# Side-chain substitutions in a minibinder against a DUF3237 domain-containing protein

The target, a DUF3237 domain-containing protein: MSYEKIFEYDLEITSVIEYGASMEAVLAGRQSVPLHGAQFDVALAGSIKGRMTGTIRGIDYMRVRADGRRELDLRATIETEDGSRIAFSADGVGTPRDGEPIVDLAVKIDLTTAAAGYAWINARPAWGAGYANLATGKIHIDAYLH

The starting binder, 86 residues long: MSRREEIRRLKREISRLKKRLERMKGKNESQRSRFRALKIRIAALFLDDDDDDDDDDDDDDNRFFTLEEIRELLRLYEELVEEIEQ

Folding the sequences together gives this model.
């Protein structure tokens, strides 16, 4: 059975709020992640295309575990070109690649809207896979229906 | 100027602006949080922070960024410096 790709999105990191740990220092290896983990609120903005087309903007309330795994928790708004708003959430895992500025991403995607032209999104969950390139600050995700 | 020499030149200039921004301090949380986002890109760009004699000989032209992306990073730093100085 083939997986049906329904859209893809591209985001840029625009700002970071820190809670006592430095995201830069953790990335550079100058600071270890505490045993209780570290919180970073990562603002993201970009575009989505496919079965919906528009802009997407939100915050990933990301927690980094002591072992380095990222727990992703993106809450965002999609504004479609035809004027609809769709509530977007993605939660999942980010796995840094050793020796590369790439984090592999796997997420469960939930979409909600009362807009009539997008009723199809409320019926089924989606999942996404992609990567963050920290050298460019850019994230790409391809999304599929299950 | 070779692509490699230009990348090295841009990295030096970005590093100088990073140090300047560290001294200047942003005036508000928006400026400070945007600086933090730019610092993440710098940290990723300079993965060899250990003084190893890396072979910066540069056959890494399939690295994870383009020359224009480095130039864009420089422009973002310059814009933030200018904003804070206003």
């Amino acid at each position: 059975m083939s997986y049906e790709k329904i859209f893809e999105y591209d985001l840029e990191i625009t700002s970071v709020i820190e809670y006592g740990a430095s995201m830069e220092a953790v990335l550079a290896g100058r600071q270890s992640v505490p045993l209780h983990g570290a919180q970073f609120d990562v603002a993201l903005a970009g575009s989505i295309k496919g079965r919906m087309t528009g802009t997407i903007r939100g915050i990933d309330y990301m927690r980094v575990r002591a072992d380095g795994r990222r727990e992703l928790d993106l809450r965002a708004t999609i504004e479609t070109e035809d004027g609809s708003r769709i509530a977007f959430s993605a939660d999942g895992v980010g796995t840094p690649r050793d020796g590369e500025p790439i984090v592999d991403l796997a997420v469960k995607i939930d979409l909600t809207t009362a807009a009539a032209g997008y009723a199809w999104i409320n019926a089924r969950p989606a999942w996404g896979a992609g990567y963050a390139n920290l050298a460019t600050g850019k994230i790409h995700i391809d999304a599929y229906l299950h | 100027m070779s692509r490699r020499e230009e990348i090295r030149r841009l990295k030096r200039e970005i590093s100088r602006l990073k140090k300047r921004l560290e001294r200047m301090k942003g005036k508000n949380e928006s400026q400070r949080s945007r600086f933090r986002a730019l610092k993440i890109r710098i940290a990723a760009l300079f993965l060899d922070d250990d003084d190893d004699d890396d072979d910066d000989d540069d056959d890494d032209d399939n690295r994870f960024f383009t020359l224009e992306e480095i130039r864009e990073l420089l422009r973002l730093y310059e814009e933030l410096v200018e904003e804070i100085e206003q």

The target site comprises a strand from Ile13 to Glu18, a helix bearing Met23, Glu24, Leu27 and Ala28, and loops around Pro101 and Ala135. The binder's second helix supplies most of the contacts.

All structures and effects described here come from computation, not experiment. Each mutant is made from and compared with the reference, the best design so far.

## Ser33→Arg/Phe64→Arg

Binder Ser33 shares a backbone hydrogen bond with target Val16. Phe64 lies against target Glu100, Pro101 and Ile102, its backbone bonded to Asn133. In terms of predicted binding, the pair is a step backward. Arg33 adds contacts along the target strand, but Arg64 retains only Pro101 and the backbone bond. The lost aromatic packing may outweigh the gain.

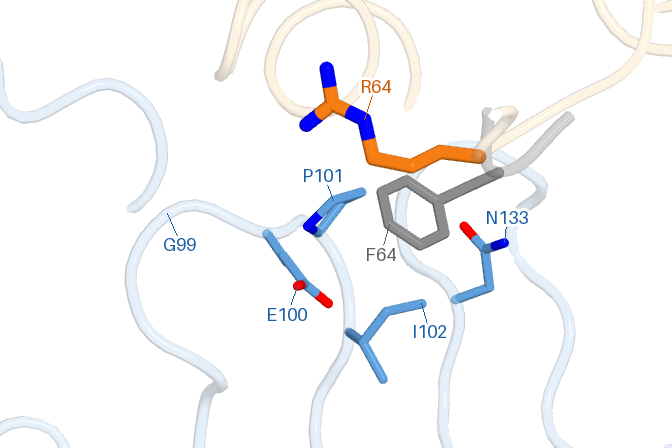
Phe64→Arg beside target Gly99 to Ile102 and Asn133, with the old side chain gray, the new one orange and the target blue. These views use one predicted model apiece and draw its polar contacts as dashes; the text goes by what most predictions agree on, which may be fewer bonds.

## Phe64→Glu

The ring against the target's Pro101 loop becomes a carboxylate. Due to this substitution, the modelled interaction is undermined. Glu64 makes no lasting contact, although binder Phe65 now meets target Ala135. An acid probably suits neither the nonpolar proline nor the neighboring Glu100.

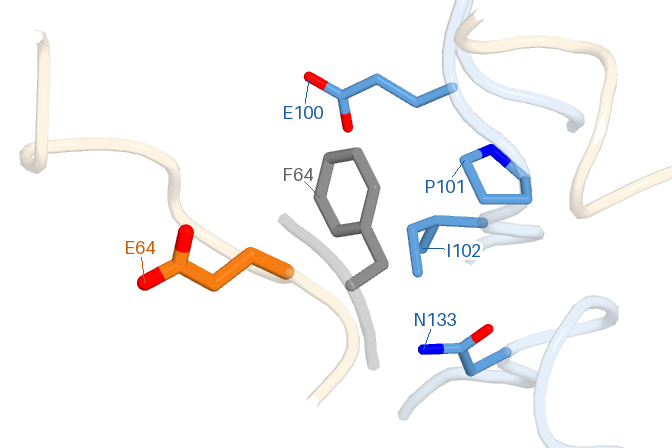
Phe64→Glu with target Glu100, Pro101, Ile102 and Asn133.

## Arg41→Ser/Asp49→Ile/Glu69→Val

Binder Arg41 lies along target Ala135, Thr136 and Gly137, hydrogen-bonding to the backbone of the first two. Glu69 touches Thr136, and Asp49 has no regular partner. For this mutant, the model expects binding to fall sharply. No reliable complex emerges; the loss of arginine's hydrogen bonds is one plausible cause.

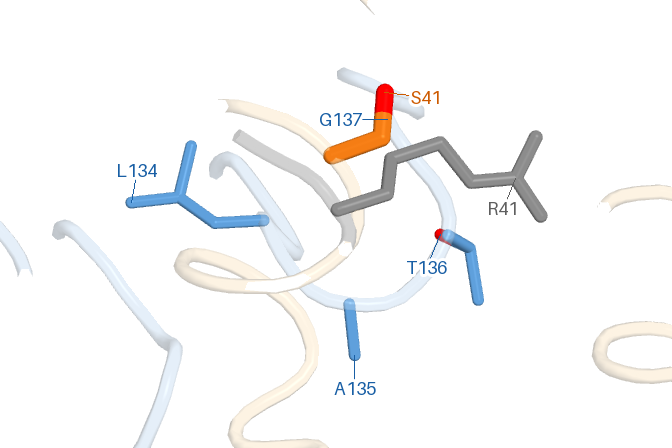
Arg41→Ser, overlaid on the reference pose, with target Leu134 to Gly137.

## Arg41→Asn

Here the arginine bonded to the target's Ala135 loop is replaced alone. In terms of predicted binding, this is a long step backward, and the binder's placement becomes uncertain. Asparagine can donate hydrogen bonds, but is probably too short to reach the same backbone carbonyls.

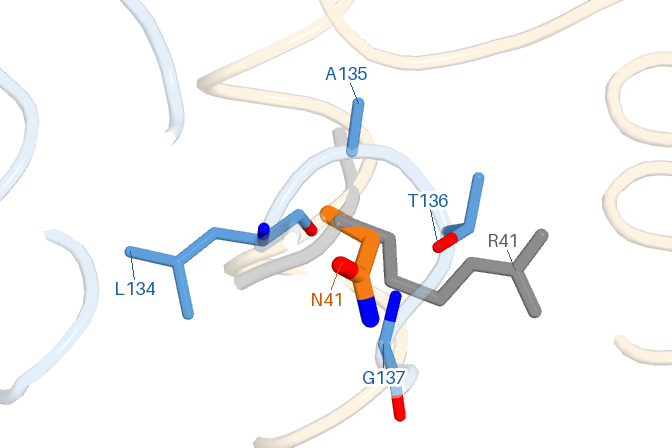
Arg41→Asn, overlaid on the reference pose, with target Leu134 to Gly137.

## Ser33→Phe/Arg41→Tyr/Ala44→Leu

Binder Ser33 bonds to target Val16, Arg41 to the Ala135 loop, and Ala44 sits against target Leu134 and Ala135. Due to these substitutions, the computed interaction is severely undermined, leaving no dependable arrangement. Removing Arg41 may be explanation enough, though leucine could also crowd the loop.

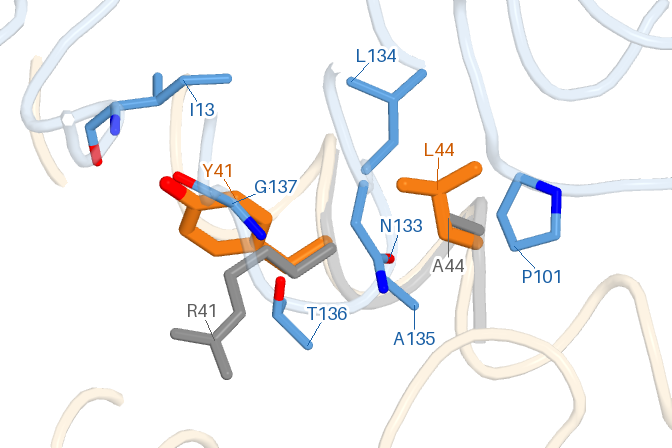
Arg41→Tyr/Ala44→Leu, overlaid on the reference pose, with target Ile13, Pro101 and Asn133 to Gly137.

## Ala43→Asn

Ala43, on the binder's second helix, only grazes target Glu24. For Ala43→Asn, the model expects binding to hold, and the reference stays. Asn43 rests against Glu24 and hydrogen-bonds to it, while binder Ile40 loses target Val16. These changes may cancel, and an exposed hydrogen bond often gains little over bonding to water.

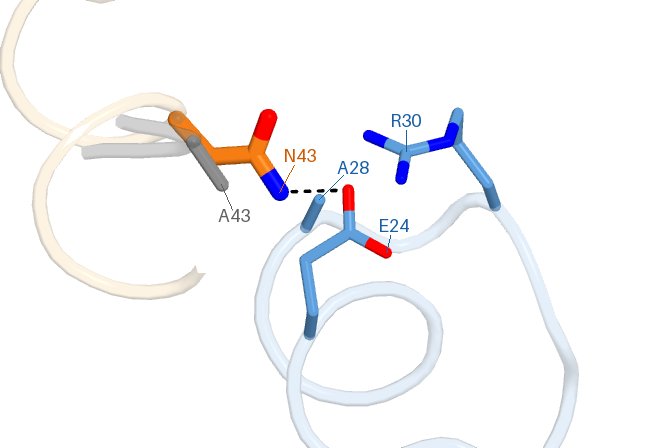
Ala43→Asn with target Glu24, Ala28 and Arg30.

## Lys18→Glu/Arg36→Glu/Glu69→Leu

Binder Lys18 and Arg36 form salt bridges with target Glu24 and Glu18, respectively. Arg36 also bonds to the target backbone at Val16, and Glu69 touches Thr136. In terms of predicted binding, the mutant is far behind the reference. Its contacts cannot be assigned, but both charge reversals would set acid against acid, making repulsion a likely contributor.

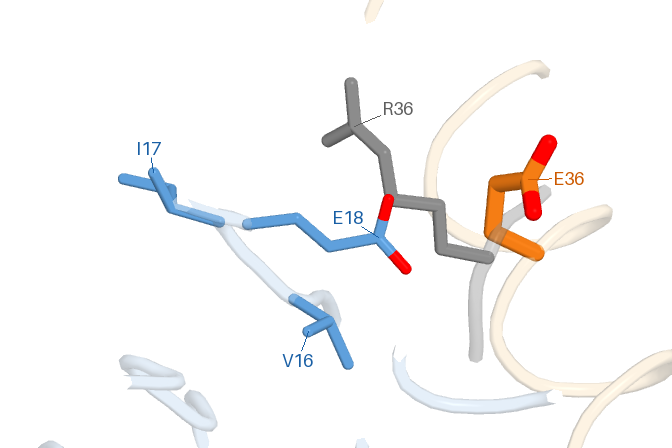
Arg36→Glu with target Val16, Ile17 and Glu18.

## Lys39→Asn/Phe64→Ile

Binder Lys39 pairs with target Glu24, and Phe64 covers the Pro101 loop. Due to the two substitutions, the modelled interaction is greatly weakened, and the binder finds no convincing position. Giving up a salt bridge and a flat ring may loosen two parts of the interface at once.

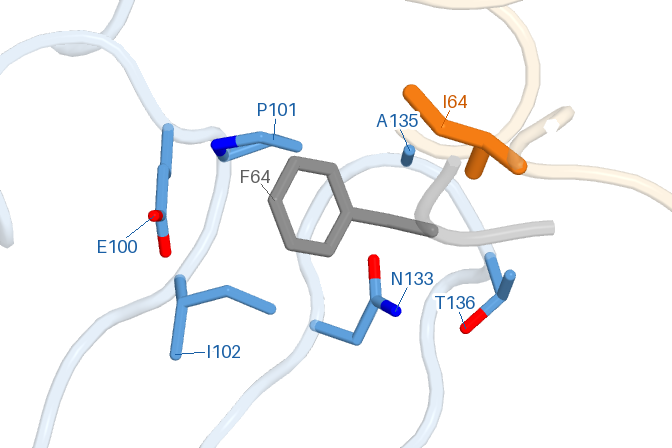
Phe64→Ile with target Glu100 to Ile102, Asn133, Ala135 and Thr136.

## Ser33→Ala/Lys39→Arg/Ile40→Lys

Binder Ile40 nestles among target Val16, Met23 and Leu134, while Ser33 bonds to Val16 and Lys39 to Glu24. For this combination, the model expects binding to fall steeply. No trustworthy geometry results. Arg39 keeps its charge and Ala33 its backbone, so suspicion falls mainly on placing lysine in a hydrophobic patch.

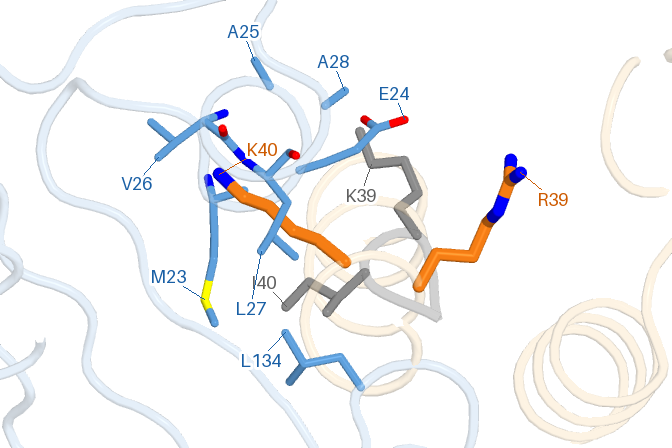
Lys39→Arg/Ile40→Lys, overlaid on the reference pose, with target Met23 to Ala28 and Leu134.

## Ser33→Gln/Arg36→Thr

Both binder residues hydrogen-bond to the backbone of target Val16, and Arg36 also pairs with target Glu18. In terms of predicted binding, the double substitution is an improvement, and it becomes the reference.

Gln33 keeps the backbone bond and adds packing against target Val16 and Ile17. Thr36 still touches Val16 and Glu18, without arginine's hydrogen bond or salt bridge. A closer fit along the strand may repay those losses, though neither substitution can be credited separately.

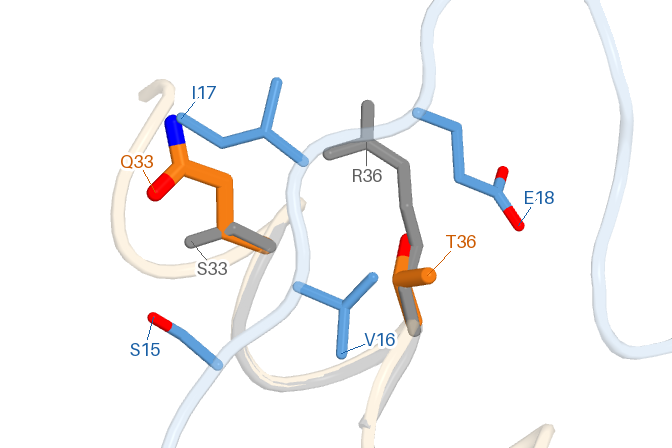
Ser33→Gln/Arg36→Thr with target Ser15 to Glu18.

## Glu69→Met

Glu69, on the binder's fourth helix, leans on target Thr136. Due to Glu69→Met, the predicted interaction is undermined. Methionine touches the same threonine, so the contacts do not explain the decline.

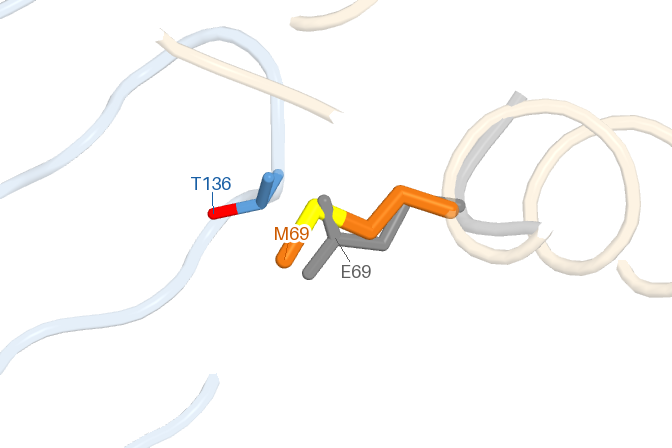
Glu69→Met with target Thr136.

## Gln33→Arg/Phe64→Arg

Binder Gln33 lies on target Val16 and Ile17, and Phe64 on the Pro101 loop. For the two arginines, the model expects binding to fall. Arg33 preserves the strand contacts, but Arg64 merely brushes target Glu100 and Asn133, and binder Leu45 loses target Ala135. The missing ring again seems the likelier cause.

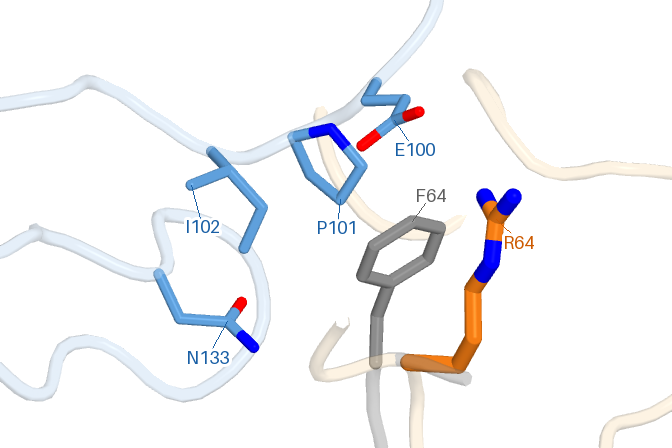
Phe64→Arg with target Glu100 to Ile102 and Asn133.

## Arg41→Leu/Leu47→Val/Glu69→Tyr

In this reference, binder Arg41 bonds to the backbone of target Ala135, while Leu47 and Glu69 touch target Pro101 and Thr136, respectively. In terms of computed binding, the mutant is a major step backward, with no well-defined complex. Leucine cannot replace arginine's hydrogen bonding, which may account for much of the loss.

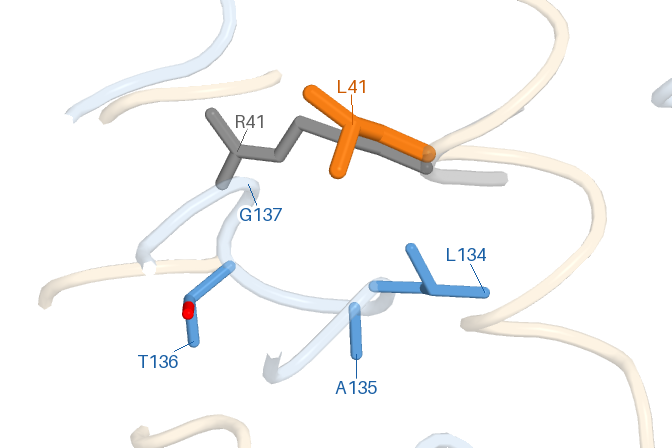
Arg41→Leu, overlaid on the reference pose, with target Leu134 to Gly137.

## Arg9→Ala/Asn28→Ser/Glu69→Met

Binder Arg9, in the first helix, and Asn28, in a loop, have no persistent target contact; Glu69 touches target Thr136. Due to these substitutions, the modelled interaction is reinforced, and all three pass into the reference.

Met69 still meets Thr136, and Ala9 and Ser28 gain no partner, so the contacts offer no explanation. Since Glu69→Met alone is unfavorable, one or both of the others presumably help indirectly, perhaps through the binder's own conformation.

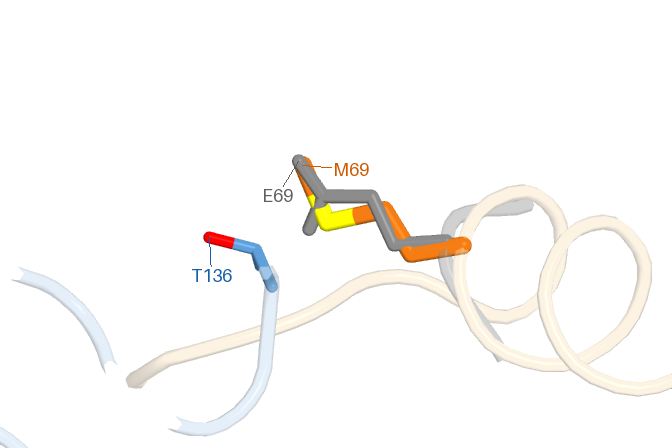
Glu69→Met beside target Thr136.

## Arg41→Lys/Phe64→Met

Binder Arg41 bonds to the target's Ala135 loop, and Phe64 rests on its Pro101 loop. For this pair, the model expects binding to fall drastically. The binder cannot be placed with confidence, although charge and hydrophobicity are conserved. Shape probably matters too: lysine lacks the planar guanidinium group, and methionine the ring.

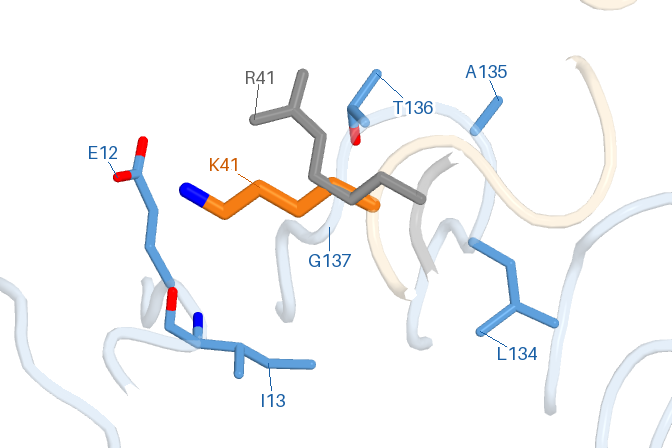
Arg41→Lys with target Glu12, Ile13 and Leu134 to Gly137.

## Thr36→Asn/Arg41→Leu/Phe64→Glu

Binder Thr36 touches target Val16 and Glu18, while Arg41 and Phe64 engage the two target loops. In terms of predicted binding, this is a large setback, and no credible pose remains. Replacing either Arg41 or Phe64 is unfavorable alone, so those changes probably mask any effect of Asn36.

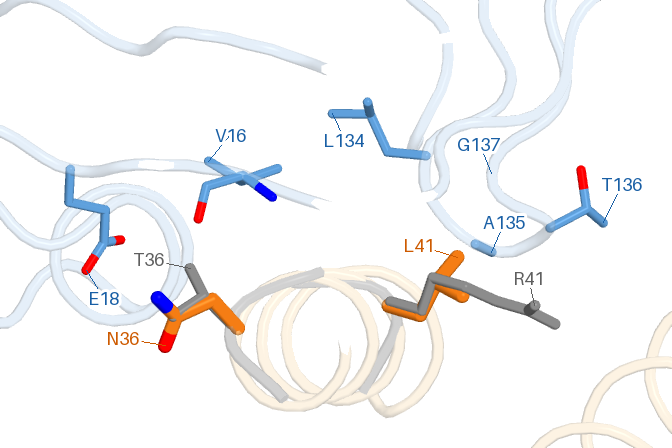
Thr36→Asn/Arg41→Leu, overlaid on the reference pose, with target Val16, Glu18 and Leu134 to Gly137.

## Ala43→Val

Binder Ala43 now contacts Glu24 and Leu27 on the target helix. Due to Ala43→Val, the computed interaction is reinforced, and the mutant becomes the reference.

Val43 keeps both contacts and reaches target Ala28. Binder Ile40 gains target Leu27, and Met69 gains Ala135. Binder Ala44 trades target Leu134 and Ala135 for Pro101, while Arg63 loses a salt bridge to target Glu100. Valine's methyl groups probably fill nonpolar space that suits the polar asparagine less well, though that substitution belongs to an earlier reference.

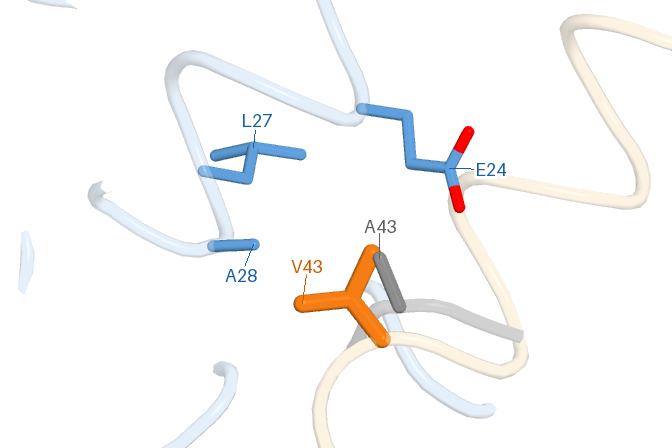
Ala43→Val with target Glu24, Leu27 and Ala28.

## Ala37→Val/Asp58→Leu/Phe65→Glu

Binder Ala37 touches target Ser15. Of the two binder loop residues, Phe65 meets target Ala135 and Asp58 has no stable partner. For this mutant, the model expects binding to fall.

Val37 adds target Ile13 and Val16, Gln33 adds Ser15, and Ala44 regains Leu134 and Ala135. However, neither Leu58 nor Glu65 engages the target, and the binder loses Lys39's salt bridge, Ile40's contact with Leu27 and Arg41's bond to Thr136. A small shift of the binder may cost more than the new packing returns.

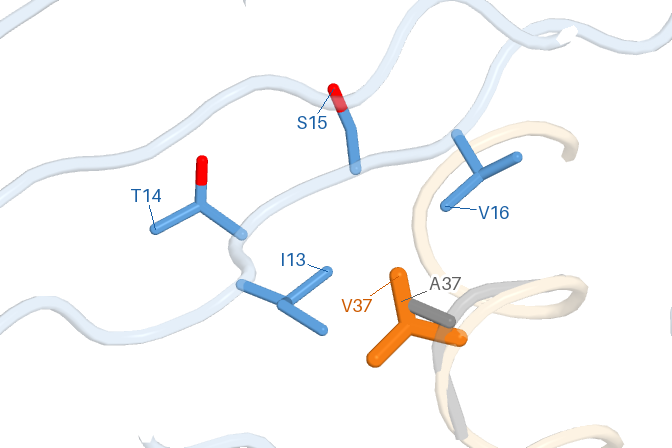
Ala37→Val with target Ile13 to Val16.

## Asp49→Ser

Asp49 sits in an acidic binder loop without sustained target contact. In terms of predicted binding, Asp49→Ser is neither a gain nor a loss, and it is not retained. Serine is likewise unengaged, which probably explains the indifference.

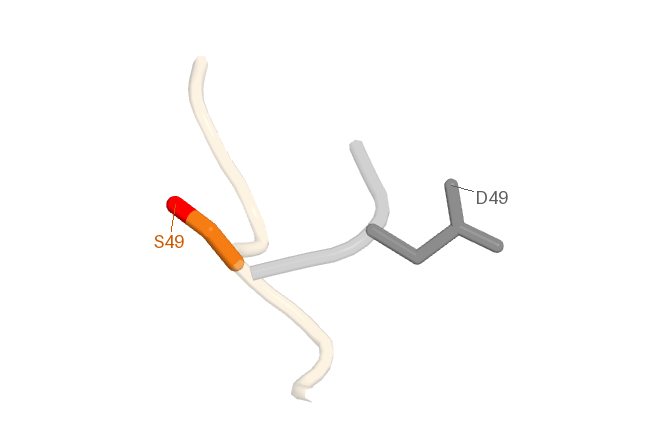
Asp49→Ser, with the old binder overlaid on the new pose and no target residue near enough to draw.

## The resulting design

The best design carries Arg9→Ala/Asn28→Ser/Ser33→Gln/Arg36→Thr/Ala43→Val/Glu69→Met. It is predicted to bind far better than the starting binder, and its interface is modelled with confidence.

Its sequence: MSRREEIRALKREISRLKKRLERMKGKSESQRQRFTALKIRIVALFLDDDDDDDDDDDDDDNRFFTLEMIRELLRLYEELVEEIEQ

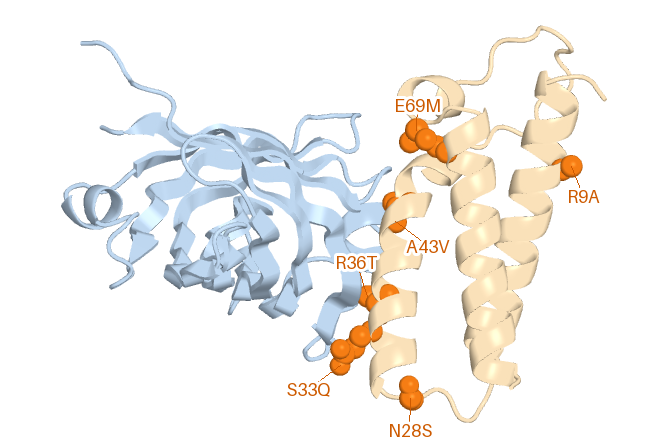
The final complex, with the target pale blue, the binder pale orange and the substituted side chains as orange spheres.

## What the target asks of a binder

The predictions favor a helix that presents arginine at binder position 41 to the backbone of target Ala135 and Thr136. Every mutant lacking it fares far worse, although only asparagine is tested alone. They also favor phenylalanine at 64 against the target's Pro101 loop, and nonpolar side chains facing the target helix: valine at 43 and, on less direct evidence, isoleucine at 40.

Along the target strand, binder Gln33 and Thr36 are favored as a pair. The best design also keeps Lys18 and Lys39 opposite target Glu24, a small Ala37, and Phe65 against target Ala135. Met69 is favored only in company with Ala9 and Ser28.

The predictions argue against charge at binder position 64 and, from combined substitutions, against lysine at 40 or acids facing target Glu18 and Glu24. Added contacts do not ensure better predicted binding, since each must be weighed against what it displaces elsewhere.